Target, a DUF4280 domain-containing protein from Eubacteriales: MEKNIRDGAIIYCTLGTCKSKLIIPKEKNARINGEGQAVISDNVVGVNITNFCSCTRSSPPIPCTPLIILKWQLADKKHKIEGELAILDKCILPCLNGGIIKIEKSGQIKE

Starting binder, a nanobody: DVQLVESGGGLVQPGGSLRLSCAASESPFRGGIMAWYRQGPGEQRELVAVIASNGVDAYADSVKGRFTISRDNAKNMVYLLMSNLRPEDTAVYYCNRMGGGPWGQGTQVTVSS

Folding the sequences together gives this model.
């Protein structure tokens, strides 16, 4: 059962020490999704992605500074929103510091 | 040249298993996310499986439950164990570091009766 991902989805990094929220700005959301759903280009640090507190790539952990240059991965080719692939709960976002960002909760009312 | 060398491919019957290996010729996989991709005839290279530096993995739906990615960081090796193979899995399989550089030659997997 695949779920579309909306603003406020709960995300985490496999190396992170806290969870975070996926942020879809209202203006961008209205332009791209029309219905508040996330797409694979919603991968921008400082816009869509903040941080996951500390990163355990080091011992002791150091501050999380996500390094993201790829779009969300593992999207279904059939699930598009206005020509761009939708993010689904199975999707992942690689952080080039070695962690994988995953979706825990979709941001939809039913979790 | 620094290259990734894939091996372990071959001809196998449907339902069969293969274990692919990926070795760096001169570079360790140190701290990076490693992945297996595949490319069928006339198709674009597609992501099949990923493994984070700490061993947490993820898979494309088409292979989930049948394929297992793993890594041995001490030996600079990444593996793909493929089980219950189907004709649709026929492709050249490549490993690479996500966000990484040049591709290796790949290893051919052919699933046919």
């Amino acid at each position: 059962m695949e779920k579309n991902i909306r603003d406020g989805a709960i995300i985490y990094c496999t190396l992170g020490t806290c969870k975070s929220k996926l942020i879809i700005p209202k203006e961008k959301n209205a332009r791209i999704n029309g219905e508040g759903q996330a797409v694979i280009s919603d991968n921008v640090v400082g816009v869509n992605i903040t941080n996951f507190c500390s990163c355990t790539r080091s011992s002791p952990p150091i501050p999380c500074t996500p390094l993201i240059i790829l779009k969300w991965q593992l999207a279904d080719k059939k699930h598009k929103i206005e020509g761009e692939l939708a993010i689904l709960d199975k999707c992942i976002l690689p952080c080039l510091n070695g962690g994988i960002i995953k979706i825990e909760k979709s941001g939809q009312i039913k979790e | 040249d620094v290259q990734l060398v894939e091996s372990g491919g071959g001809l196998v019957q449907p339902g069969g298993s293969l274990r692919l290996s990926c070795a760096a010729s001169e570079s360790p996989f140190r701290g990076g996310i490693m992945a297996w991709y595949r490319q069928g005839p006339g198709e674009q290279r597609e992501l099949v499986a990923v493994i984070a530096s700490n061993g947490v993995d993820a898979y494309a739906d088409s292979v989930k439950g049948r394929f297992t990615i793993s890594r041995d960081n001490a030996k600079n090796m990444v593996y793909l164990l493929m089980s219950n193979l189907r004709p649709e899995d026929t492709a050249v399989y490549y490993c690479n570091r996500m966000g990484g550089g040049p591709w290796g030659q790949g290893t051919q997997v052919t699933v046919s009766s």

Residues are numbered sequentially along each chain, not by an antibody scheme. The site combines target strand residues, including Pro94, Gly98, Ile100 and Lys102, with neighbouring loops. The binder meets it through Ile33 in CDR1, much of CDR2, Met98 in CDR3, and framework residues Leu47 and Asp61.

All structures and binding changes here are computed, not measured in the lab. Each round mutates the parent, the best design so far, and only an improvement replaces it.

Problem: Does Val56→Ile/Met98→Phe weaken predicted binding?

Solution: Yes, severely. In the parent, Val56 in CDR2 rests on target Thr14, and Met98 in CDR3 lies against target Leu70, Gln73 and Pro94. Both replacements are bulkier and may crowd these spots, but the variant has no reliable pose, and neither mutation can be singled out.

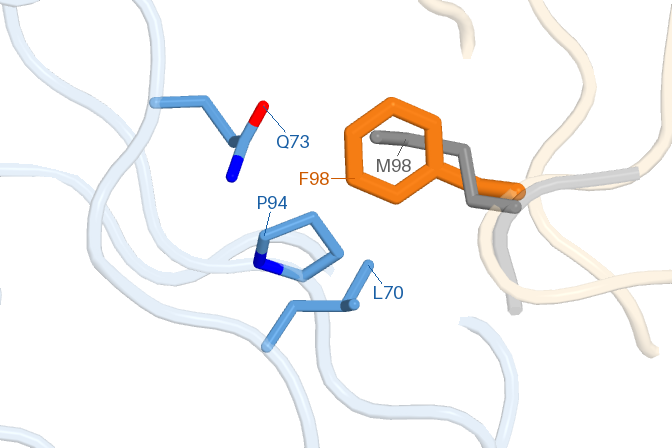
Met98→Phe beside target Leu70, Gln73 and Pro94, with the old side chain gray, the new one orange and target residues blue. Only one of the repeated predictions is pictured each time, with dashes for its possible hydrogen bonds; the text counts only contacts that most of the models share.

Problem: What happens to predicted binding if we go with Gly31→His?

Solution: Nothing really; it is roughly unchanged. Glycine and histidine alike only graze target Asn97 and Gly98 from this CDR1 position, so the added ring finds no partner.

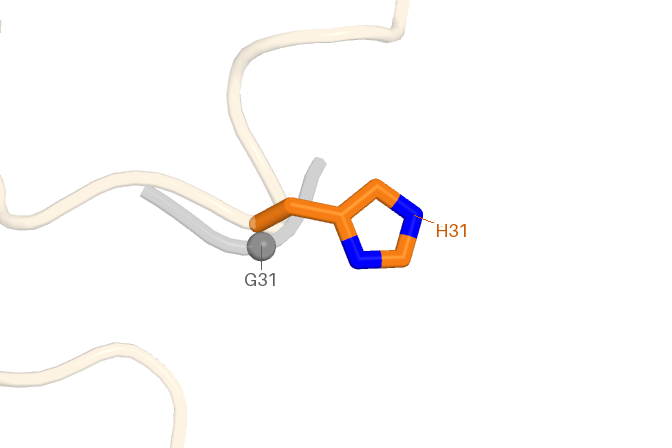
Gly31→His, with no target residue near enough to draw.

Problem: If we make Phe29→Ile, do we lose predicted affinity?

Solution: No, we gain it, and this variant becomes the parent. Neither side chain has a lasting contact with the target, so the interface offers no explanation. The smaller, branched residue might influence how CDR1 sits.

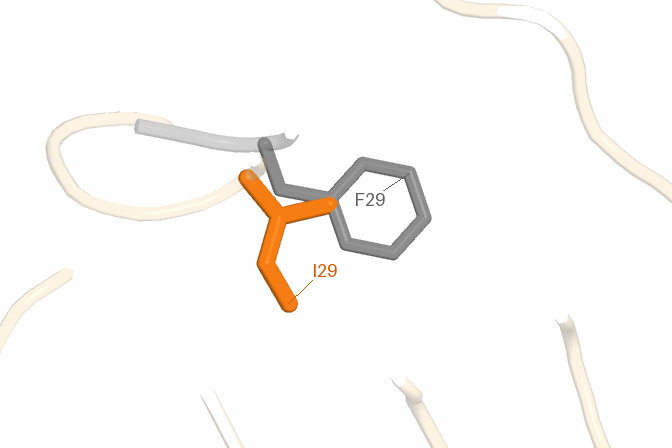
Phe29→Ile, with no target residue in drawing range.

Problem: Does Ile33→Tyr weaken the modelled interaction between binder and target?

Solution: Yes, greatly. Ile33 in CDR1 nestles against target Pro94, Gly98 and Ile100, a largely nonpolar patch. With tyrosine, no dependable pose emerges. A long, rigid ring is probably too much for this space.

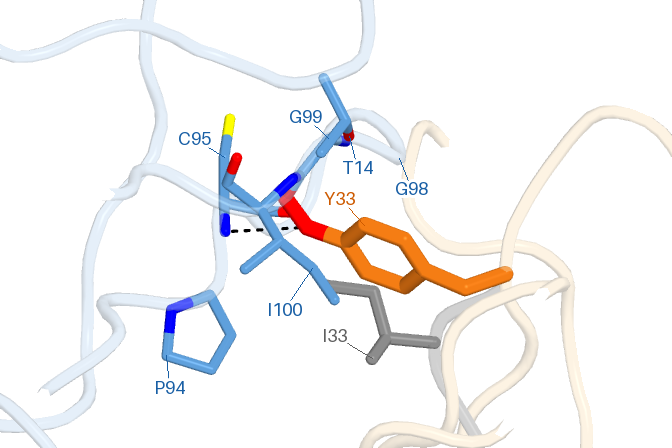
Ile33→Tyr with target Thr14, Pro94, Gly98 and Ile100.

Problem: For the Ser53→Tyr/Gly99→Glu variant, which way does predicted binding move?

Solution: Downward. Ser53 in CDR2 hydrogen-bonds to the backbone of target Gly98, whereas tyrosine keeps no consistent contact. In CDR3, Glu99 leans on target Leu96, which glycine only brushed. Binder Arg30 and Gly31 also reach Leu96, but Ile33 and Val50 lose target Ile100, and Asn54 loses its hydrogen bond to target Thr14. The binder appears to shift, though we cannot say which mutation is responsible.

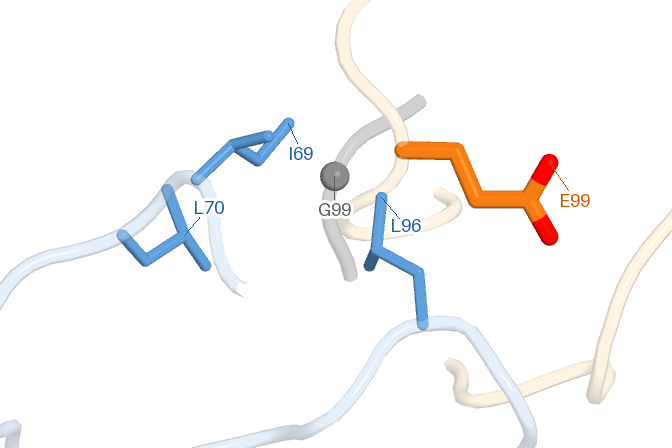
Gly99→Glu with target Ile69, Leu70 and Leu96.

Problem: Does Val56→Asp weaken predicted binding?

Solution: No, it looks unaffected. Aspartate sits against target Thr14 just as valine does. The two are similar in size, which suggests that this CDR2 contact does not require a hydrophobic residue.

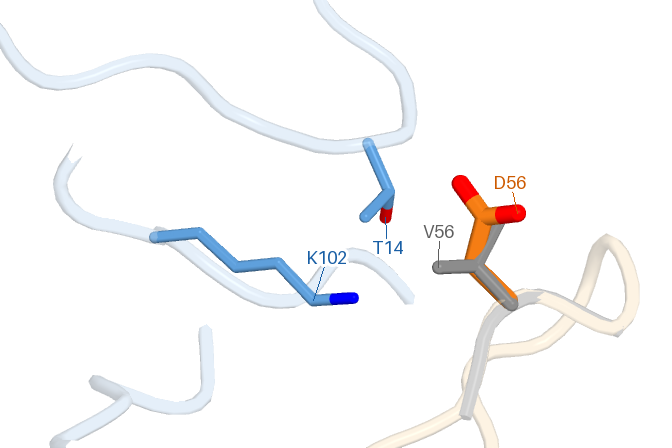
Val56→Asp with target Thr14 and Lys102.

Problem: What happens to predicted binding with Ile33→Gln/Gly99→Phe?

Solution: It gets much weaker. Gln33 hydrogen-bonds to the backbone of target Cys95 and still touches Gly98, but gives up Pro94 and Ile100. Phe99 spreads over target Ile69, Leu70 and Pro94 through Leu96, where glycine made little contact. Elsewhere, binder Ala58 gains target Ile92 and binder Met98 loses Gln73. The new contacts may not repay the lost nonpolar fit at position 33, although either mutation could be at fault.

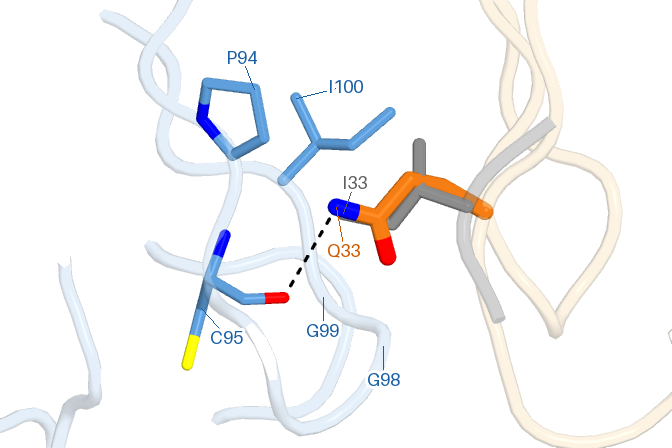
Ile33→Gln with target Pro94, Cys95, Gly98 and Ile100.

Problem: If we make Val56→Leu, do we lose predicted affinity?

Solution: Yes, it falls sharply. Leucine still touches target Thr14, so the contacts do not explain the drop. Since aspartate is tolerated and the isoleucine-containing variant fares badly, added nonpolar bulk is a plausible cause.

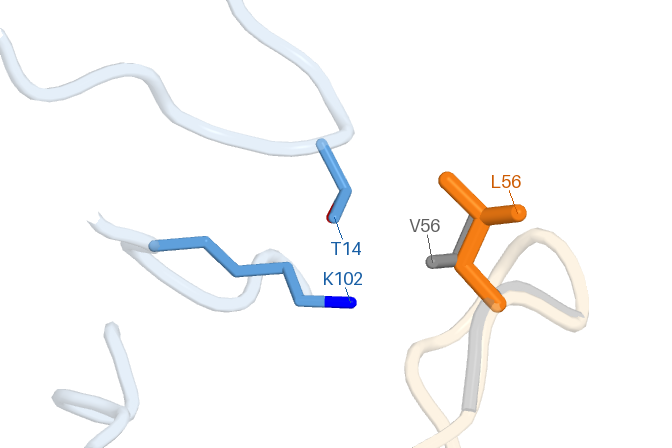
Val56→Leu with target Thr14 and Lys102.

Problem: Does Ser53→Gln weaken the modelled interaction?

Solution: Yes, it does. Glutamine preserves the backbone-to-backbone hydrogen bond with target Gly98 and reaches target Arg57, but the bond from serine's hydroxyl to the Gly98 backbone is gone. A short side chain seems better suited to lying so close to the target's main chain.

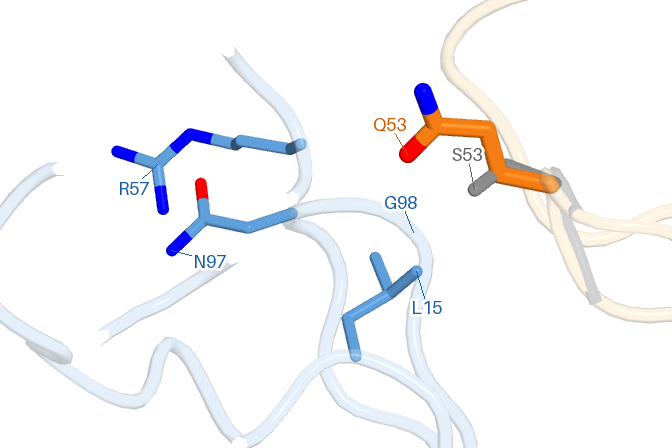
Ser53→Gln with target Leu15, Arg57, Asn97 and Gly98.

Problem: For Gly31→Ser, what is the direction of any predicted change in binding?

Solution: Downward: binding deteriorates. Serine skims target Asn97 and Gly98 much as glycine does, so the contacts leave this unexplained. Size alone is an unlikely reason, because the larger histidine is tolerated.

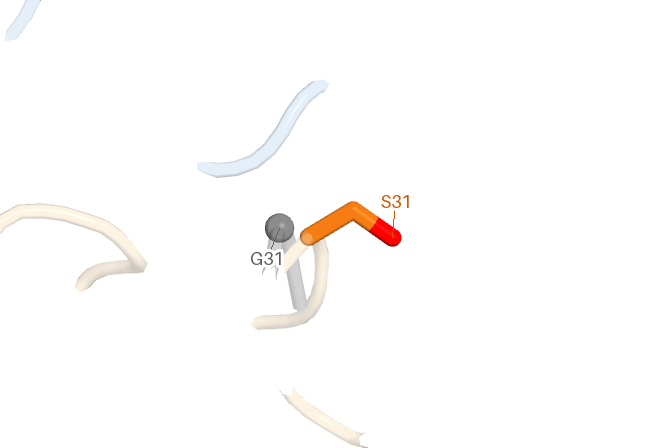
Gly31→Ser, with no target residue close enough to show.

Problem: Does Ser53→Asp weaken predicted binding?

Solution: Yes, markedly. Both hydrogen bonds to target Gly98 disappear, and aspartate hardly reaches that residue. A carboxylate cannot donate a hydrogen bond as a hydroxyl can, and its charge may be unwelcome beside backbone carbonyls.

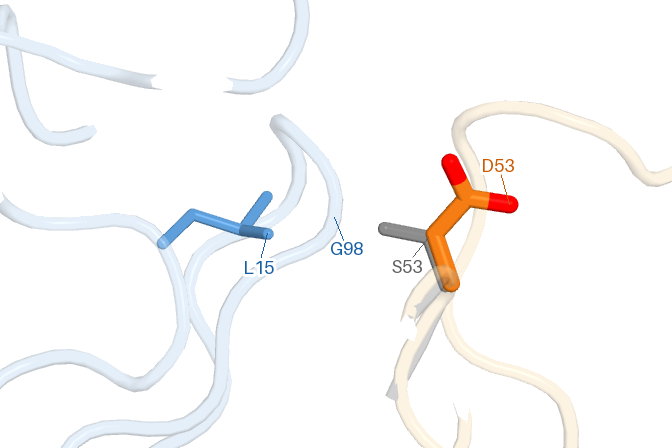
Ser53→Asp with target Leu15 and Gly98.

Problem: What happens to predicted binding if we go with Gly31→Glu/Ala52→Val?

Solution: It becomes far weaker. In the parent, Gly31 lies at the interface's edge, while Ala52 in CDR2 presses on target Ile100. The variant yields no trustworthy pose. Valine may overfill a close fit, but the new charge at position 31 could also matter.

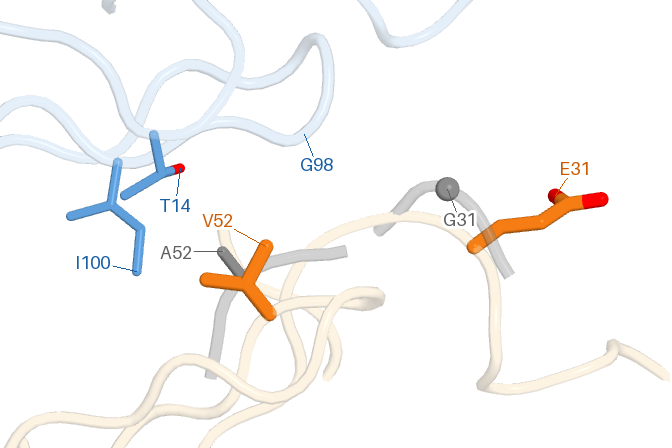
Gly31→Glu/Ala52→Val with target Thr14, Gly98 and Ile100.

Problem: If we make Ala52→Pro/Asn54→Pro, do we lose predicted affinity?

Solution: Yes, a great deal. The parent's Ala52 meets target Ile100, and its Asn54 touches target Leu15 and hydrogen-bonds to the Thr14 backbone. The variant cannot be placed with confidence. Prolines restrict the backbone and lack an amide hydrogen, so two flanking Ser53 could well distort CDR2.

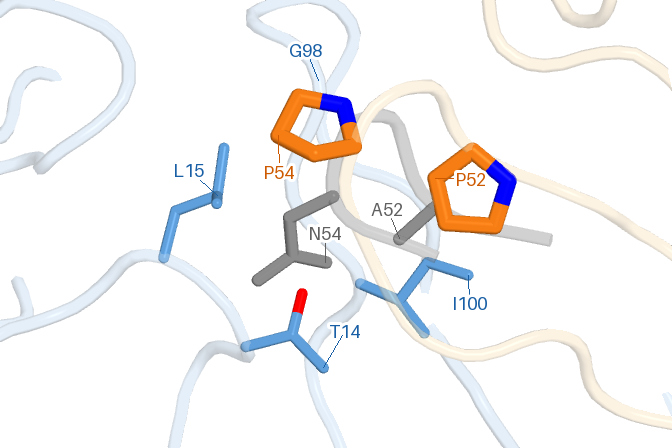
Ala52→Pro/Asn54→Pro with target Thr14, Leu15, Gly98 and Ile100.

Problem: Does Ile33→Val weaken the modelled interaction?

Solution: No, the interaction tightens, and we have a new parent. Valine keeps target Gly98 and Ile100 and, in this model, exchanges Pro94 for target Gly99. One carbon smaller but still branched and nonpolar, it may settle closer to the strand. That reading also fits the poor results of the tyrosine and glutamine variants.

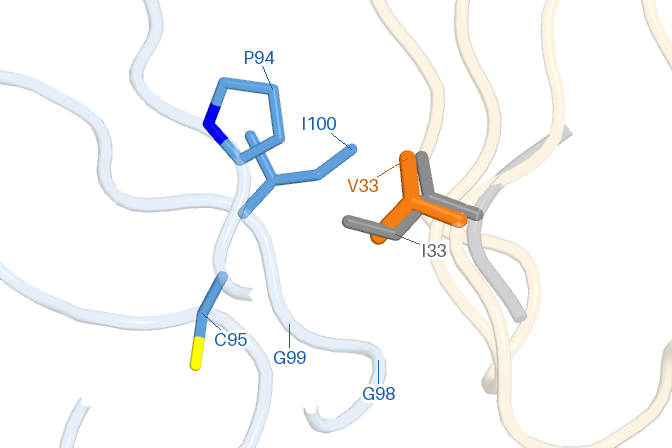
Ile33→Val with target Pro94, Gly98, Gly99 and Ile100.

Problem: For Ala58→Asp/Gly99→Asn, which way does predicted binding go?

Solution: Upward, and both mutations are carried forward. Ala58 in CDR2 scarcely touches target Leu74 and Ile92, whereas aspartate forms a salt bridge with target Lys102. Asn99 in CDR3 remains marginal, near target Ile69 and Leu96, and binder Asp61 loses its packing against target Lys90. The new charge pair is an attractive explanation, but neither mutation is tested alone.

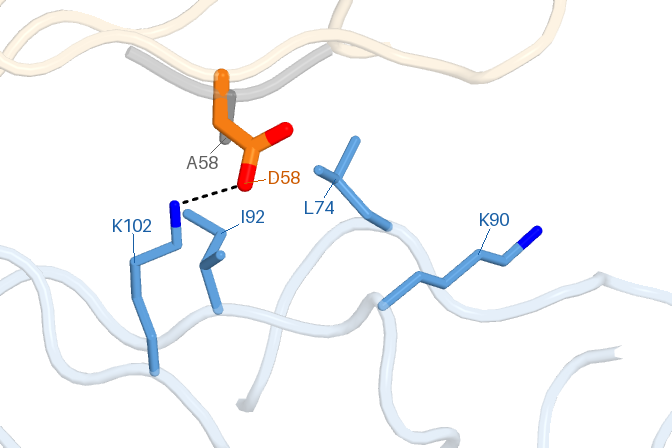
Ala58→Asp with target Leu74, Lys90, Ile92 and Lys102.

Problem: Does Val50→Thr/Ser53→Leu weaken predicted binding?

Solution: Yes, substantially. Val50 in CDR2 spans target Ile92 and Ile100, but the more polar threonine holds only Ile92, which binder Asp58 now also touches. Leu53 reaches target Leu15 and Arg57 and keeps the main-chain bond to Gly98, yet has no hydroxyl to offer. Either change, or both, could account for the decline.

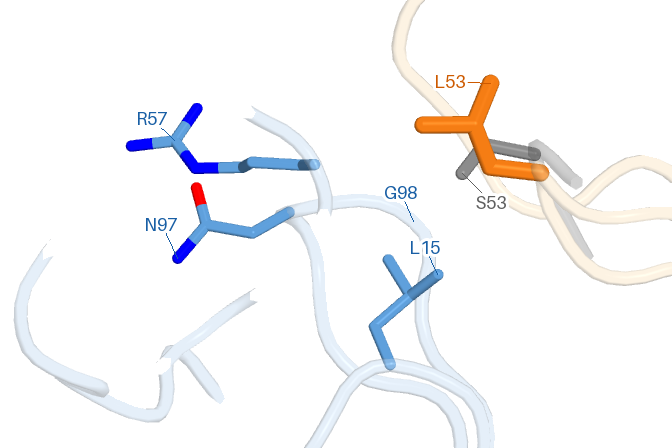
Ser53→Leu with target Leu15, Arg57, Asn97 and Gly98.

Problem: What happens to predicted binding with Gly31→Asn?

Solution: It stays about the same. Glycine only brushes target Leu96, Asn97 and Gly98, while asparagine makes a backbone-to-backbone hydrogen bond with Gly98. At the rim, such a bond may merely replace one to water.

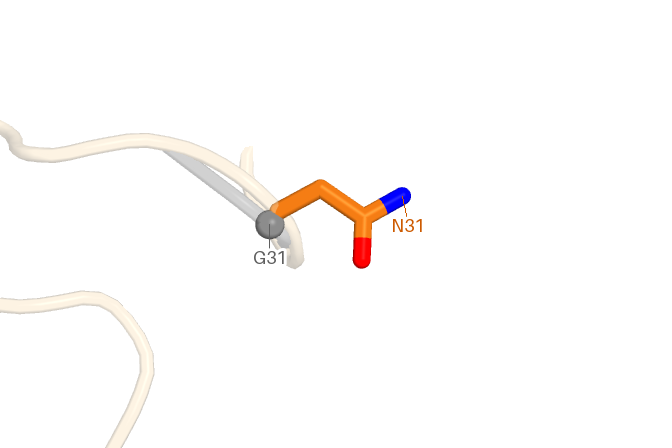
Gly31→Asn, with no target residue near enough to appear.

Problem: If we make Ile51→Val, do we lose predicted affinity?

Solution: No, it is kept. Either side chain at this CDR2 position has only a glancing contact with target Ile100, so removing a carbon probably costs the interface little.

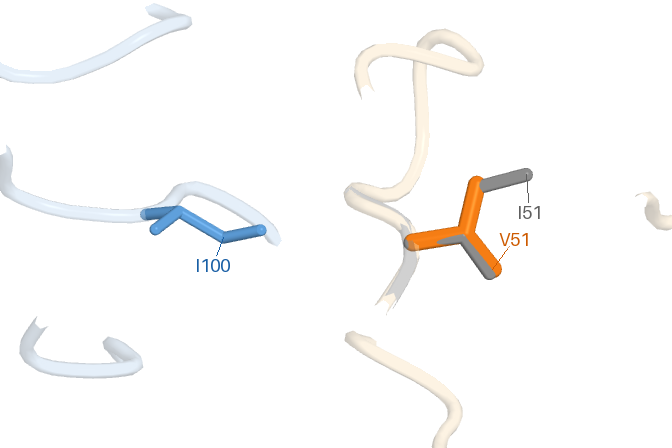
Ile51→Val with target Ile100.

Problem: Does Gly31→Tyr/Asn54→Gly weaken the modelled interaction?

Solution: No, it is essentially unaffected. Tyr31 goes beyond glycine's light touch, lying against target Arg57 and bonding backbone to backbone with Gly98. Gly54 gives up the hydrogen bond to target Thr14 and most contact with Leu15, and binder Ser53 loses its side-chain bond to Gly98. Gains and losses may cancel, and that serine bond is evidently not always essential.

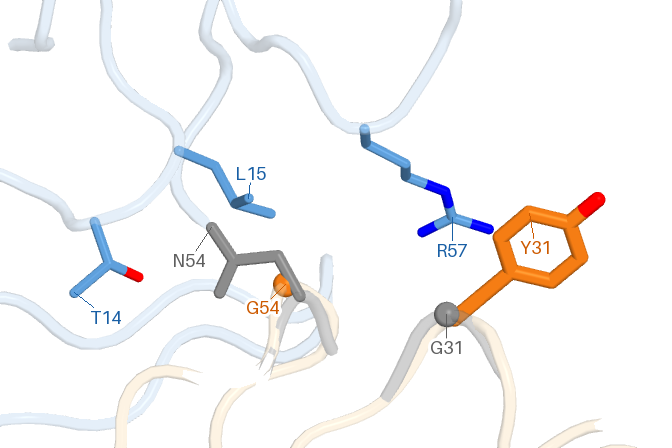
Gly31→Tyr/Asn54→Gly with target Thr14, Leu15 and Arg57.

The best design is Phe29→Ile/Ile33→Val/Ala58→Asp/Gly99→Asn. It has a confidently modelled interface and is predicted to bind far better than the starting nanobody.

Final sequence: DVQLVESGGGLVQPGGSLRLSCAASESPIRGGVMAWYRQGPGEQRELVAVIASNGVDDYADSVKGRFTISRDNAKNMVYLLMSNLRPEDTAVYYCNRMNGGPWGQGTQVTVSS

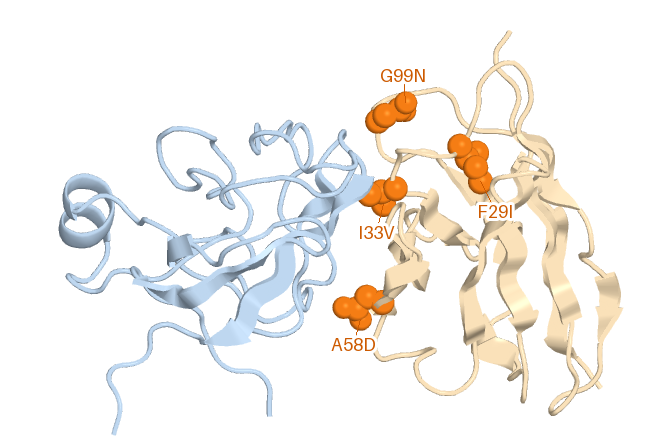
The final complex, with the target pale blue, the binder pale orange and side chains that differ from the start as orange spheres.

What does this target want? The predictions favor compact nonpolar side chains around its Ile100: binder Val33, which also meets target Pro94 and Gly98 in the final model, together with Val50 and Ala52. They favor serine at binder position 53, hydrogen-bonded to the target's Gly98 backbone, and a small residue, valine or aspartate, at 56 against target Thr14.

Around this core, the best design pairs binder Asp58 with target Lys102 and Asp61 with Lys90, although Asp61 also lies near the like-charged target Glu2. Binder Asn54 bonds to Thr14, Leu47 covers target Gln73 and Leu74, and Met98 covers Leu70, Gln73 and Pro94. Their individual contributions are not isolated. Isoleucine is favored over phenylalanine at binder position 29, despite making no steady contact.

The predictions disfavor tyrosine at binder position 33, leucine at 56, serine at 31, every tested replacement of Ser53, and paired prolines in CDR2. Extra contacts alone are no guide, since several variants gain them and are still predicted to bind worse.